# Side-chain replacements in a nanobody modelled against holo-[acyl-carrier-protein] synthase

A glutamate, set among phenylalanines and basic residues, distinguished the site examined on holo-[acyl-carrier-protein] synthase from Betaproteobacteria. The binder was a nanobody, numbered here sequentially along its chain. All structures and outcomes were computed, not measured, with each effect judged by how a model rated one predicted interface against another.

Target sequence: MIFGIGTDIVEIQRIEKIFSKFNNRFAKKILSKKEYEAFQISNAPAHFLAKRFAAKEAVAKALGLGFRDPISFHGIEVDHNDLGAPFFKFNAQISKFLDQKKINKCHLSISDEKNIASAFVVLEV

Starting nanobody: EVQLVESGGGLVQAGGSLRLSCVASGIDMGIAILAWYRQPPGNERDWVATIESGATYYADSVKGRFTVSRDNAKNTLYLQMNSLEPEDTATYYCWDNFFDIWGQGTLVTVSS

The site was largely helical, with an adjoining loop from target G64 to R68. The nanobody's CDR1 met target R14, I18, F53, F67 and F73, while CDR2 lay against E57, K61 and the loop. CDR3 reached F22, R25, F26, I30, F53 and F73. Two framework residues, V2 and W47, rested on target F22 and R68, respectively.

Each trial made one replacement in the working design, meaning the highest-rated sequence up to that point, and was compared with it.

## Trial 1: D28->K

With D28->K in CDR1, the nanobody was far less likely to bind, by the model. The aspartate had formed a salt bridge with target R14 and lain against I18, whereas the lysine variant could not be placed reliably on the target. Reversing the charge probably turned attraction to the arginine into repulsion, and D28 was retained.

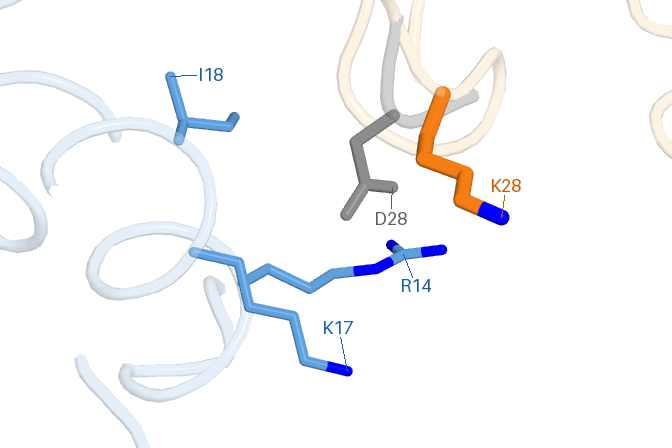
D28->K beside target R14, K17 and I18, with the old side chain in gray, the new one in orange and target residues in blue. Dashes in these pictures mark polar contacts in a single prediction; the discussion ignores those that don't recur across predictions.

## Trial 2: E52->M

The modelled interface improved greatly with E52->M in CDR2. The glutamate had hydrogen-bonded to the backbone of target F67 and touched G66, but it also pressed against E57, another negative charge. Methionine fitted against target E57, K61 and F67, while binder D28 lost its contact with I18.

Removing the repulsion and supplying a flexible, nonpolar side chain apparently outweighed the lost hydrogen bond. The M52 variant became the working design.

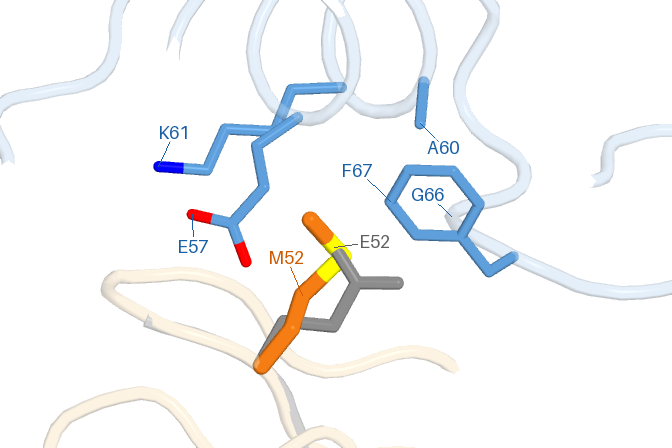
E52->M among target E57, A60, K61, G66 and F67.

## Trial 3: D28->A

D28->A scored far below the working design. Alanine touched target I18 but could not maintain the salt bridge with R14. Since it introduced no opposing charge, the result suggested that the aspartate's ion pair was valuable in itself and that a small nonpolar contact was poor compensation.

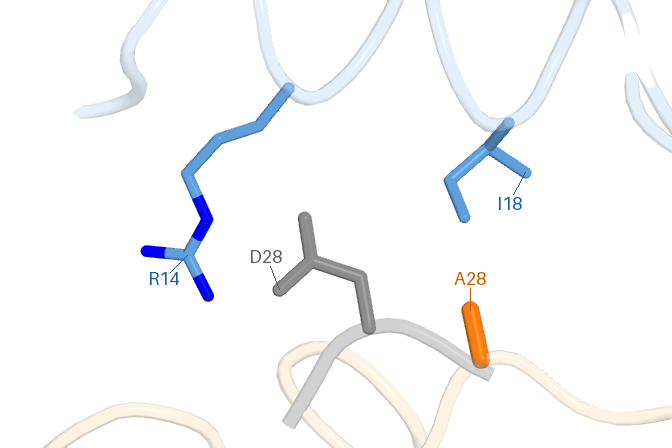
D28->A near target R14 and I18.

## Trial 4: D28->Q

The replacement D28->Q was predicted to be severely damaging. In place of the salt bridge, glutamine made only glancing contact with target R14 and K17. Its amide was polar but neutral, so polarity alone seemed insufficient here. Together, the lysine, alanine and glutamine variants pointed to a need for negative charge facing R14.

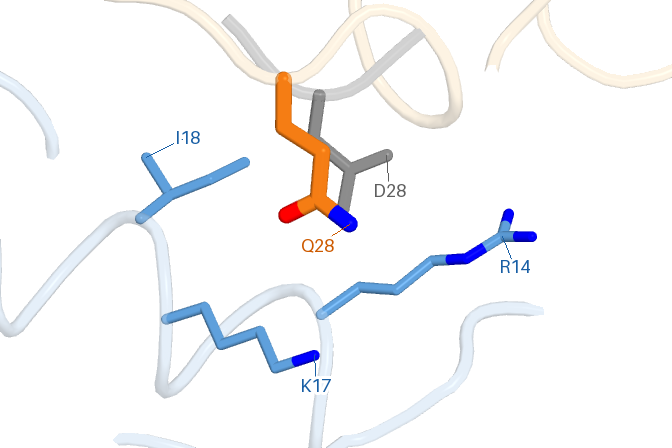
D28->Q with target R14, K17 and I18.

## Trial 5: M52->S

After M52->S, the modelled interface deteriorated. Serine formed a hydrogen bond with target E57 but gave up methionine's packing against E57, K61 and F67. Both residues were uncharged, so methionine's value probably went beyond avoiding repulsion and included filling the space between these target side chains. M52 stayed.

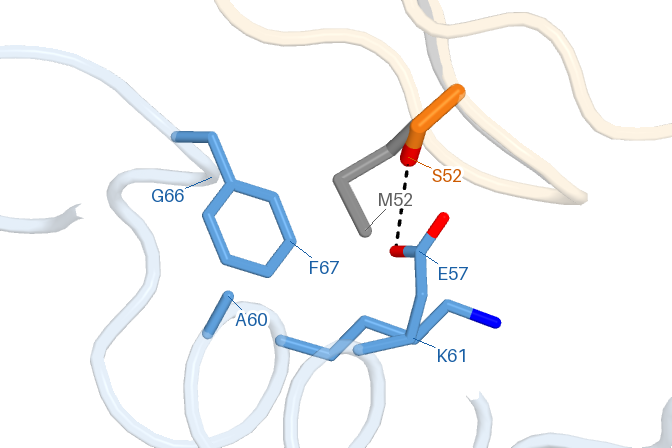
M52->S among target E57, A60, K61, G66 and F67.

## Trial 6: I101->L

I101->L in CDR3 was predicted to be tolerated, scoring about level with the working design. Isoleucine had only brushed target R25, and leucine kept no consistent contact with the target. Exchanging similar hydrophobic residues at the edge of the interface presumably altered little. The replacement was not carried forward.

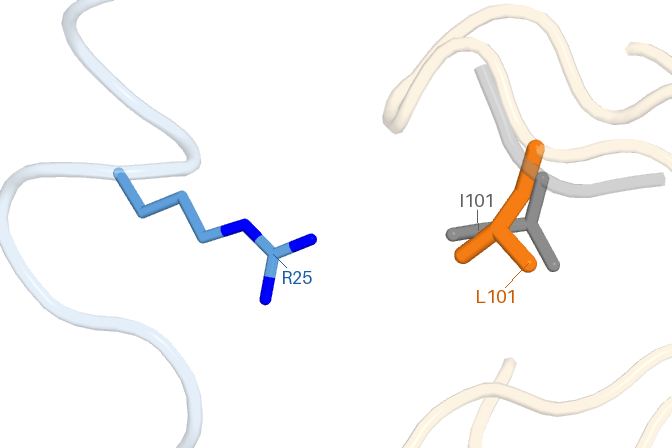
I101->L near target R25.

## Trial 7: S53->G

The CDR2 replacement S53->G made the nanobody less likely to bind, by the model. The backbone hydrogen bond from this position to target K61 survived, and binder M52 even gained contacts with target A60 and G66. These contacts did not explain the decline. Glycine may have made the loop more flexible and less able to hold its bound shape.

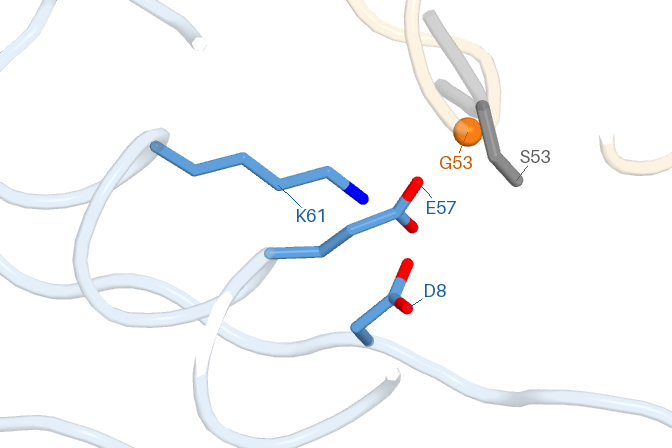
S53->G with target D8, E57 and K61.

## Trial 8: F99->R

F99->R in CDR3 was predicted to be highly damaging. The phenylalanine had nestled against target F22, R25 and F26, but with arginine the model found no dependable arrangement of the complex. The replacement removed a ring from an aromatic patch and added positive charge near target R25 and K29, either of which could have disfavored binding.

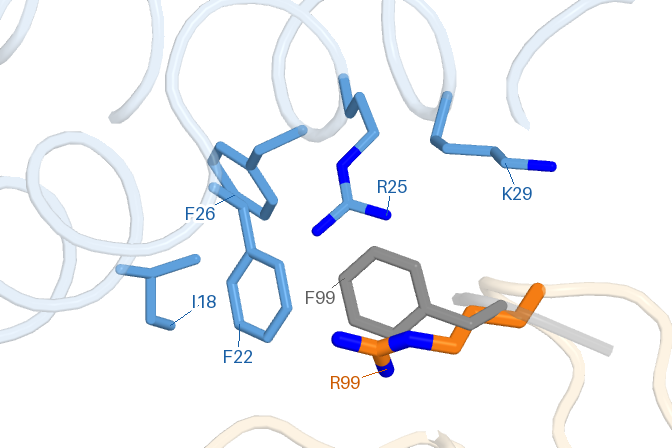
F99->R near target I18, F22, R25, F26 and K29.

## Trial 9: F99->Y

The F99->Y variant scored below the working design. Where phenylalanine had packed against target F22, R25 and F26, tyrosine merely grazed F22 and K29. The added hydroxyl may have prevented the ring from settling into the same position. Aromatic character alone appeared insufficient, and F99 was kept.

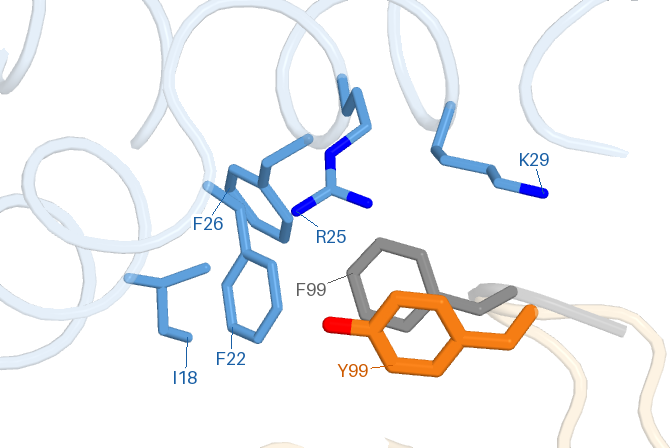
F99->Y near target I18, F22, R25, F26 and K29.

## Trial 10: Y57->H

The modelled interface deteriorated sharply with Y57->H in CDR2. Tyrosine had stretched across target G64, L65 and G66, whereas histidine covered only G64 and L65. A new contact between binder I33 and target E57 did not compensate. Glycines leave the backbone exposed to a flat ring, and the smaller, more polar imidazole probably covered this surface less well.

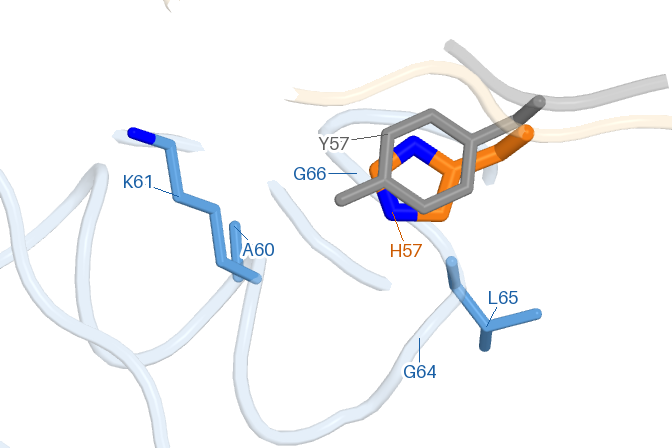
Y57->H beside target A60, K61, G64, L65 and G66.

## Trial 11: A55->W

By the model, A55->W in CDR2 left the nanobody much less likely to bind. Tryptophan lay against target K61, as alanine had, but its neighbors' contacts changed. Binder S53 lost its backbone hydrogen bond to K61 and bonded to target E57 instead, while binder M52 reached target G66. The bulky indole seemed to have displaced the loop without finding an additional partner of its own.

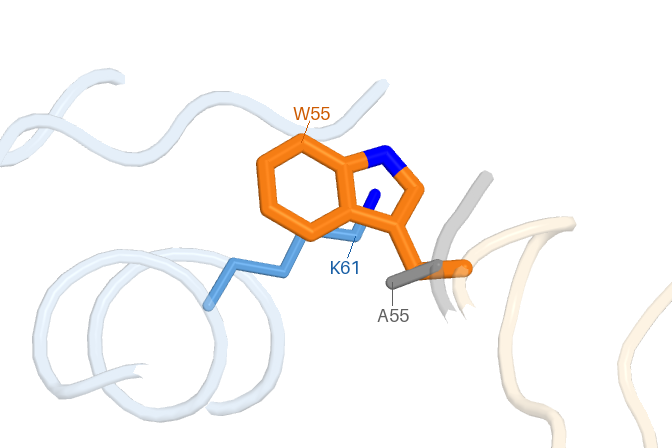
A55->W beside target K61.

## Trial 12: I33->F

I33->F in CDR1 scored well below the working design, by a large margin. Phenylalanine kept isoleucine's contacts with target F67 and F73 and added F53 and E57, and binder M52 gained target A60 and G66. However, the salt bridge between binder D28 and target R14 disappeared.

The larger ring may have shifted CDR1 enough to break that pair. Broader packing therefore did not guarantee a better predicted interface.

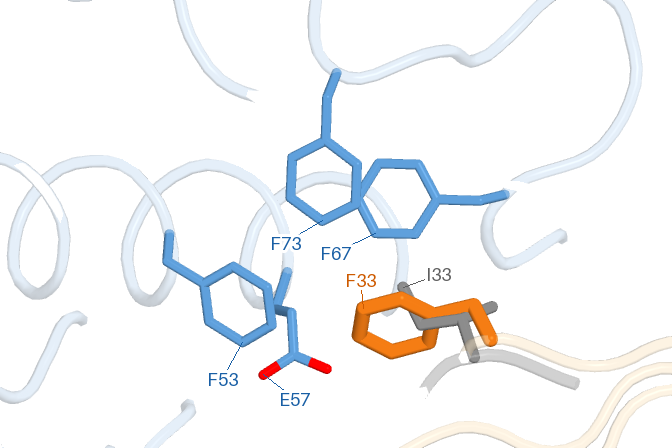
I33->F among target F53, E57, F67 and F73.

## Trial 13: F98->Y

The CDR3 replacement F98->Y was predicted to be damaging. Tyrosine preserved the contacts with target F26, F53 and F73 and also reached I30, so lost packing partners did not account for the result. These neighbors were all hydrophobic, and the hydroxyl may have been crowded or buried without a hydrogen-bonding partner.

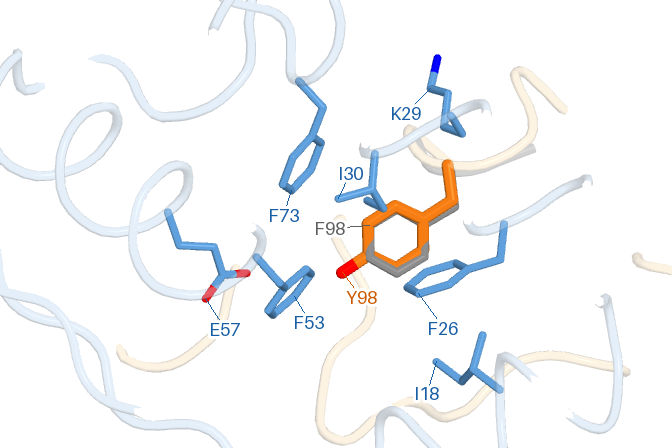
F98->Y among target I18, F26, K29, I30, F53, E57 and F73.

## Trial 14: G54->M

With G54->M in CDR2, the modelled interface deteriorated greatly. Glycine had lightly touched target K61, and methionine made no lasting contact with the target. As with A55->W, binder S53 traded its backbone hydrogen bond to K61 for a bond to target E57, and binder M52 met target G66. The turn may have depended on glycine's small size or on backbone angles that other residues adopt less readily.

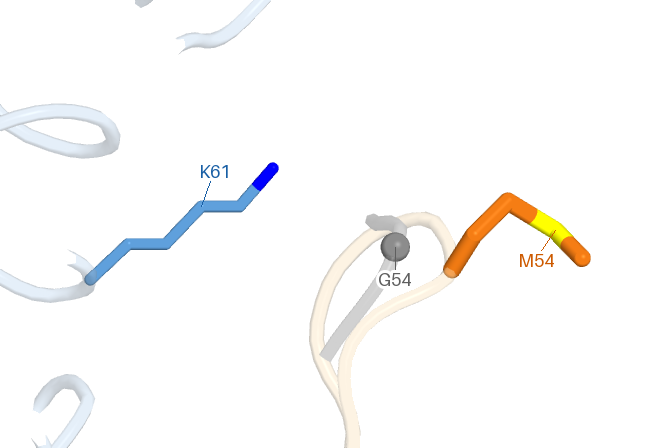
G54->M near target K61.

## Trial 15: I31->W

The I31->W variant in CDR1 was far less likely to bind, by the model. Isoleucine had fitted against target R14, I18 and F53. Tryptophan kept R14 and I18 but lost F53, while binder M52 gained target G66. The rigid indole was probably too broad to follow the branched side chain toward the phenylalanine, and I31 remained.

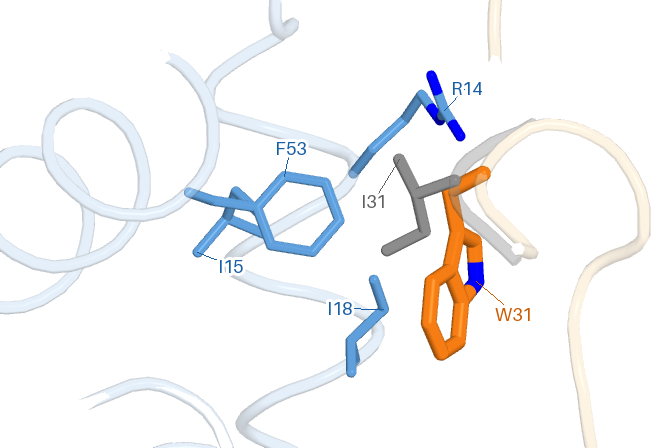
I31->W among target R14, I15, I18 and F53.

## Trial 16: F98->L

F98->L was predicted to be advantageous and scored above the working design. Leucine met the same target residues as phenylalanine, namely F26, F53 and F73, and neighboring binder F99 gained a backbone hydrogen bond to target R25.

A smaller hydrophobic side chain may have let CDR3 settle more closely, a reading consistent with the decline seen for the larger tyrosine. The design carrying both M52 and L98 became the working design.

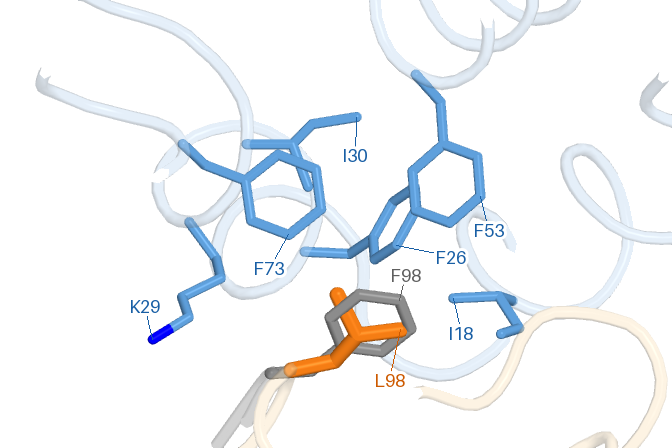
F98->L among target I18, F26, K29, I30, F53 and F73.

## Trial 17: L98->D

L98->D scored far below the working design. Leucine had been seated against target F26, F53 and F73, whereas the aspartate variant yielded no trustworthy placement on the target. Burying a carboxylate among aromatic rings would strip away its water with little in return. Smaller size thus appeared useful only while the side chain remained hydrophobic, and L98 was retained.

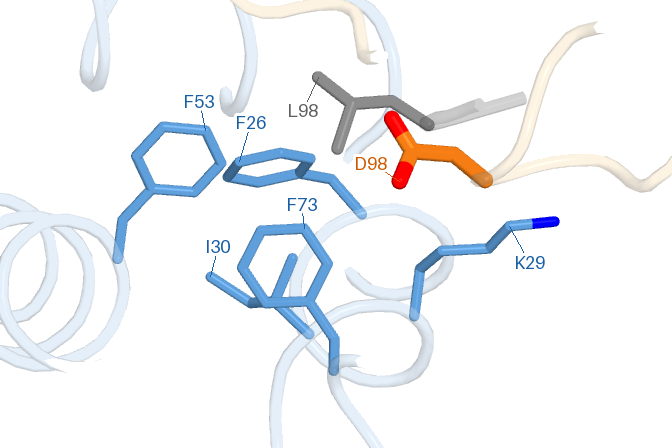
L98->D near target F26, K29, I30, F53 and F73.

## The final design

The best design carried E52->M and F98->L. It scored far above the starting nanobody, and its interface was predicted with confidence.

Final nanobody: EVQLVESGGGLVQAGGSLRLSCVASGIDMGIAILAWYRQPPGNERDWVATIMSGATYYADSVKGRFTVSRDNAKNTLYLQMNSLEPEDTATYYCWDNLFDIWGQGTLVTVSS

The modelled complex preserved the salt bridge from binder D28 to target R14 and the backbone hydrogen bond from binder S53 to target K61. In CDR3, N97 and F99 made backbone hydrogen bonds to target K29 and R25, respectively, and the F99 ring lay against I18, F22 and R25.

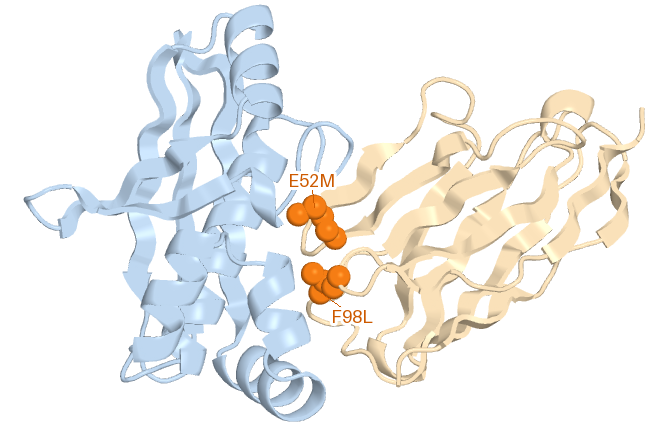
The final complex, with the target in pale blue, the nanobody in pale orange and the side chains that differ from the start as orange spheres.

## What the predictions favored for this target

The predictions favored hydrophobic side chains of well-matched size on the target's phenylalanines. Leucine was preferred at binder position 98, facing target F26, F53 and F73, and phenylalanine at position 99, facing F22 and R25. Isoleucine at binder positions 31 and 33 fared better than the larger rings tried there. Around this core, the model favored aspartate at binder position 28 to pair with target R14, methionine at 52 to pack beside E57, K61 and F67, and tyrosine at 57 to cover G64 to G66.

The binder's compact S53-G54-A55 turn, with its backbone hydrogen bond to target K61, did best unchanged, while peripheral position 101 accepted either isoleucine or leucine. The predictions argued against like charges facing target R14 or E57, hydroxyls or charges at binder positions 98 and 99, and added bulk that disturbed the salt bridge or the CDR2 turn.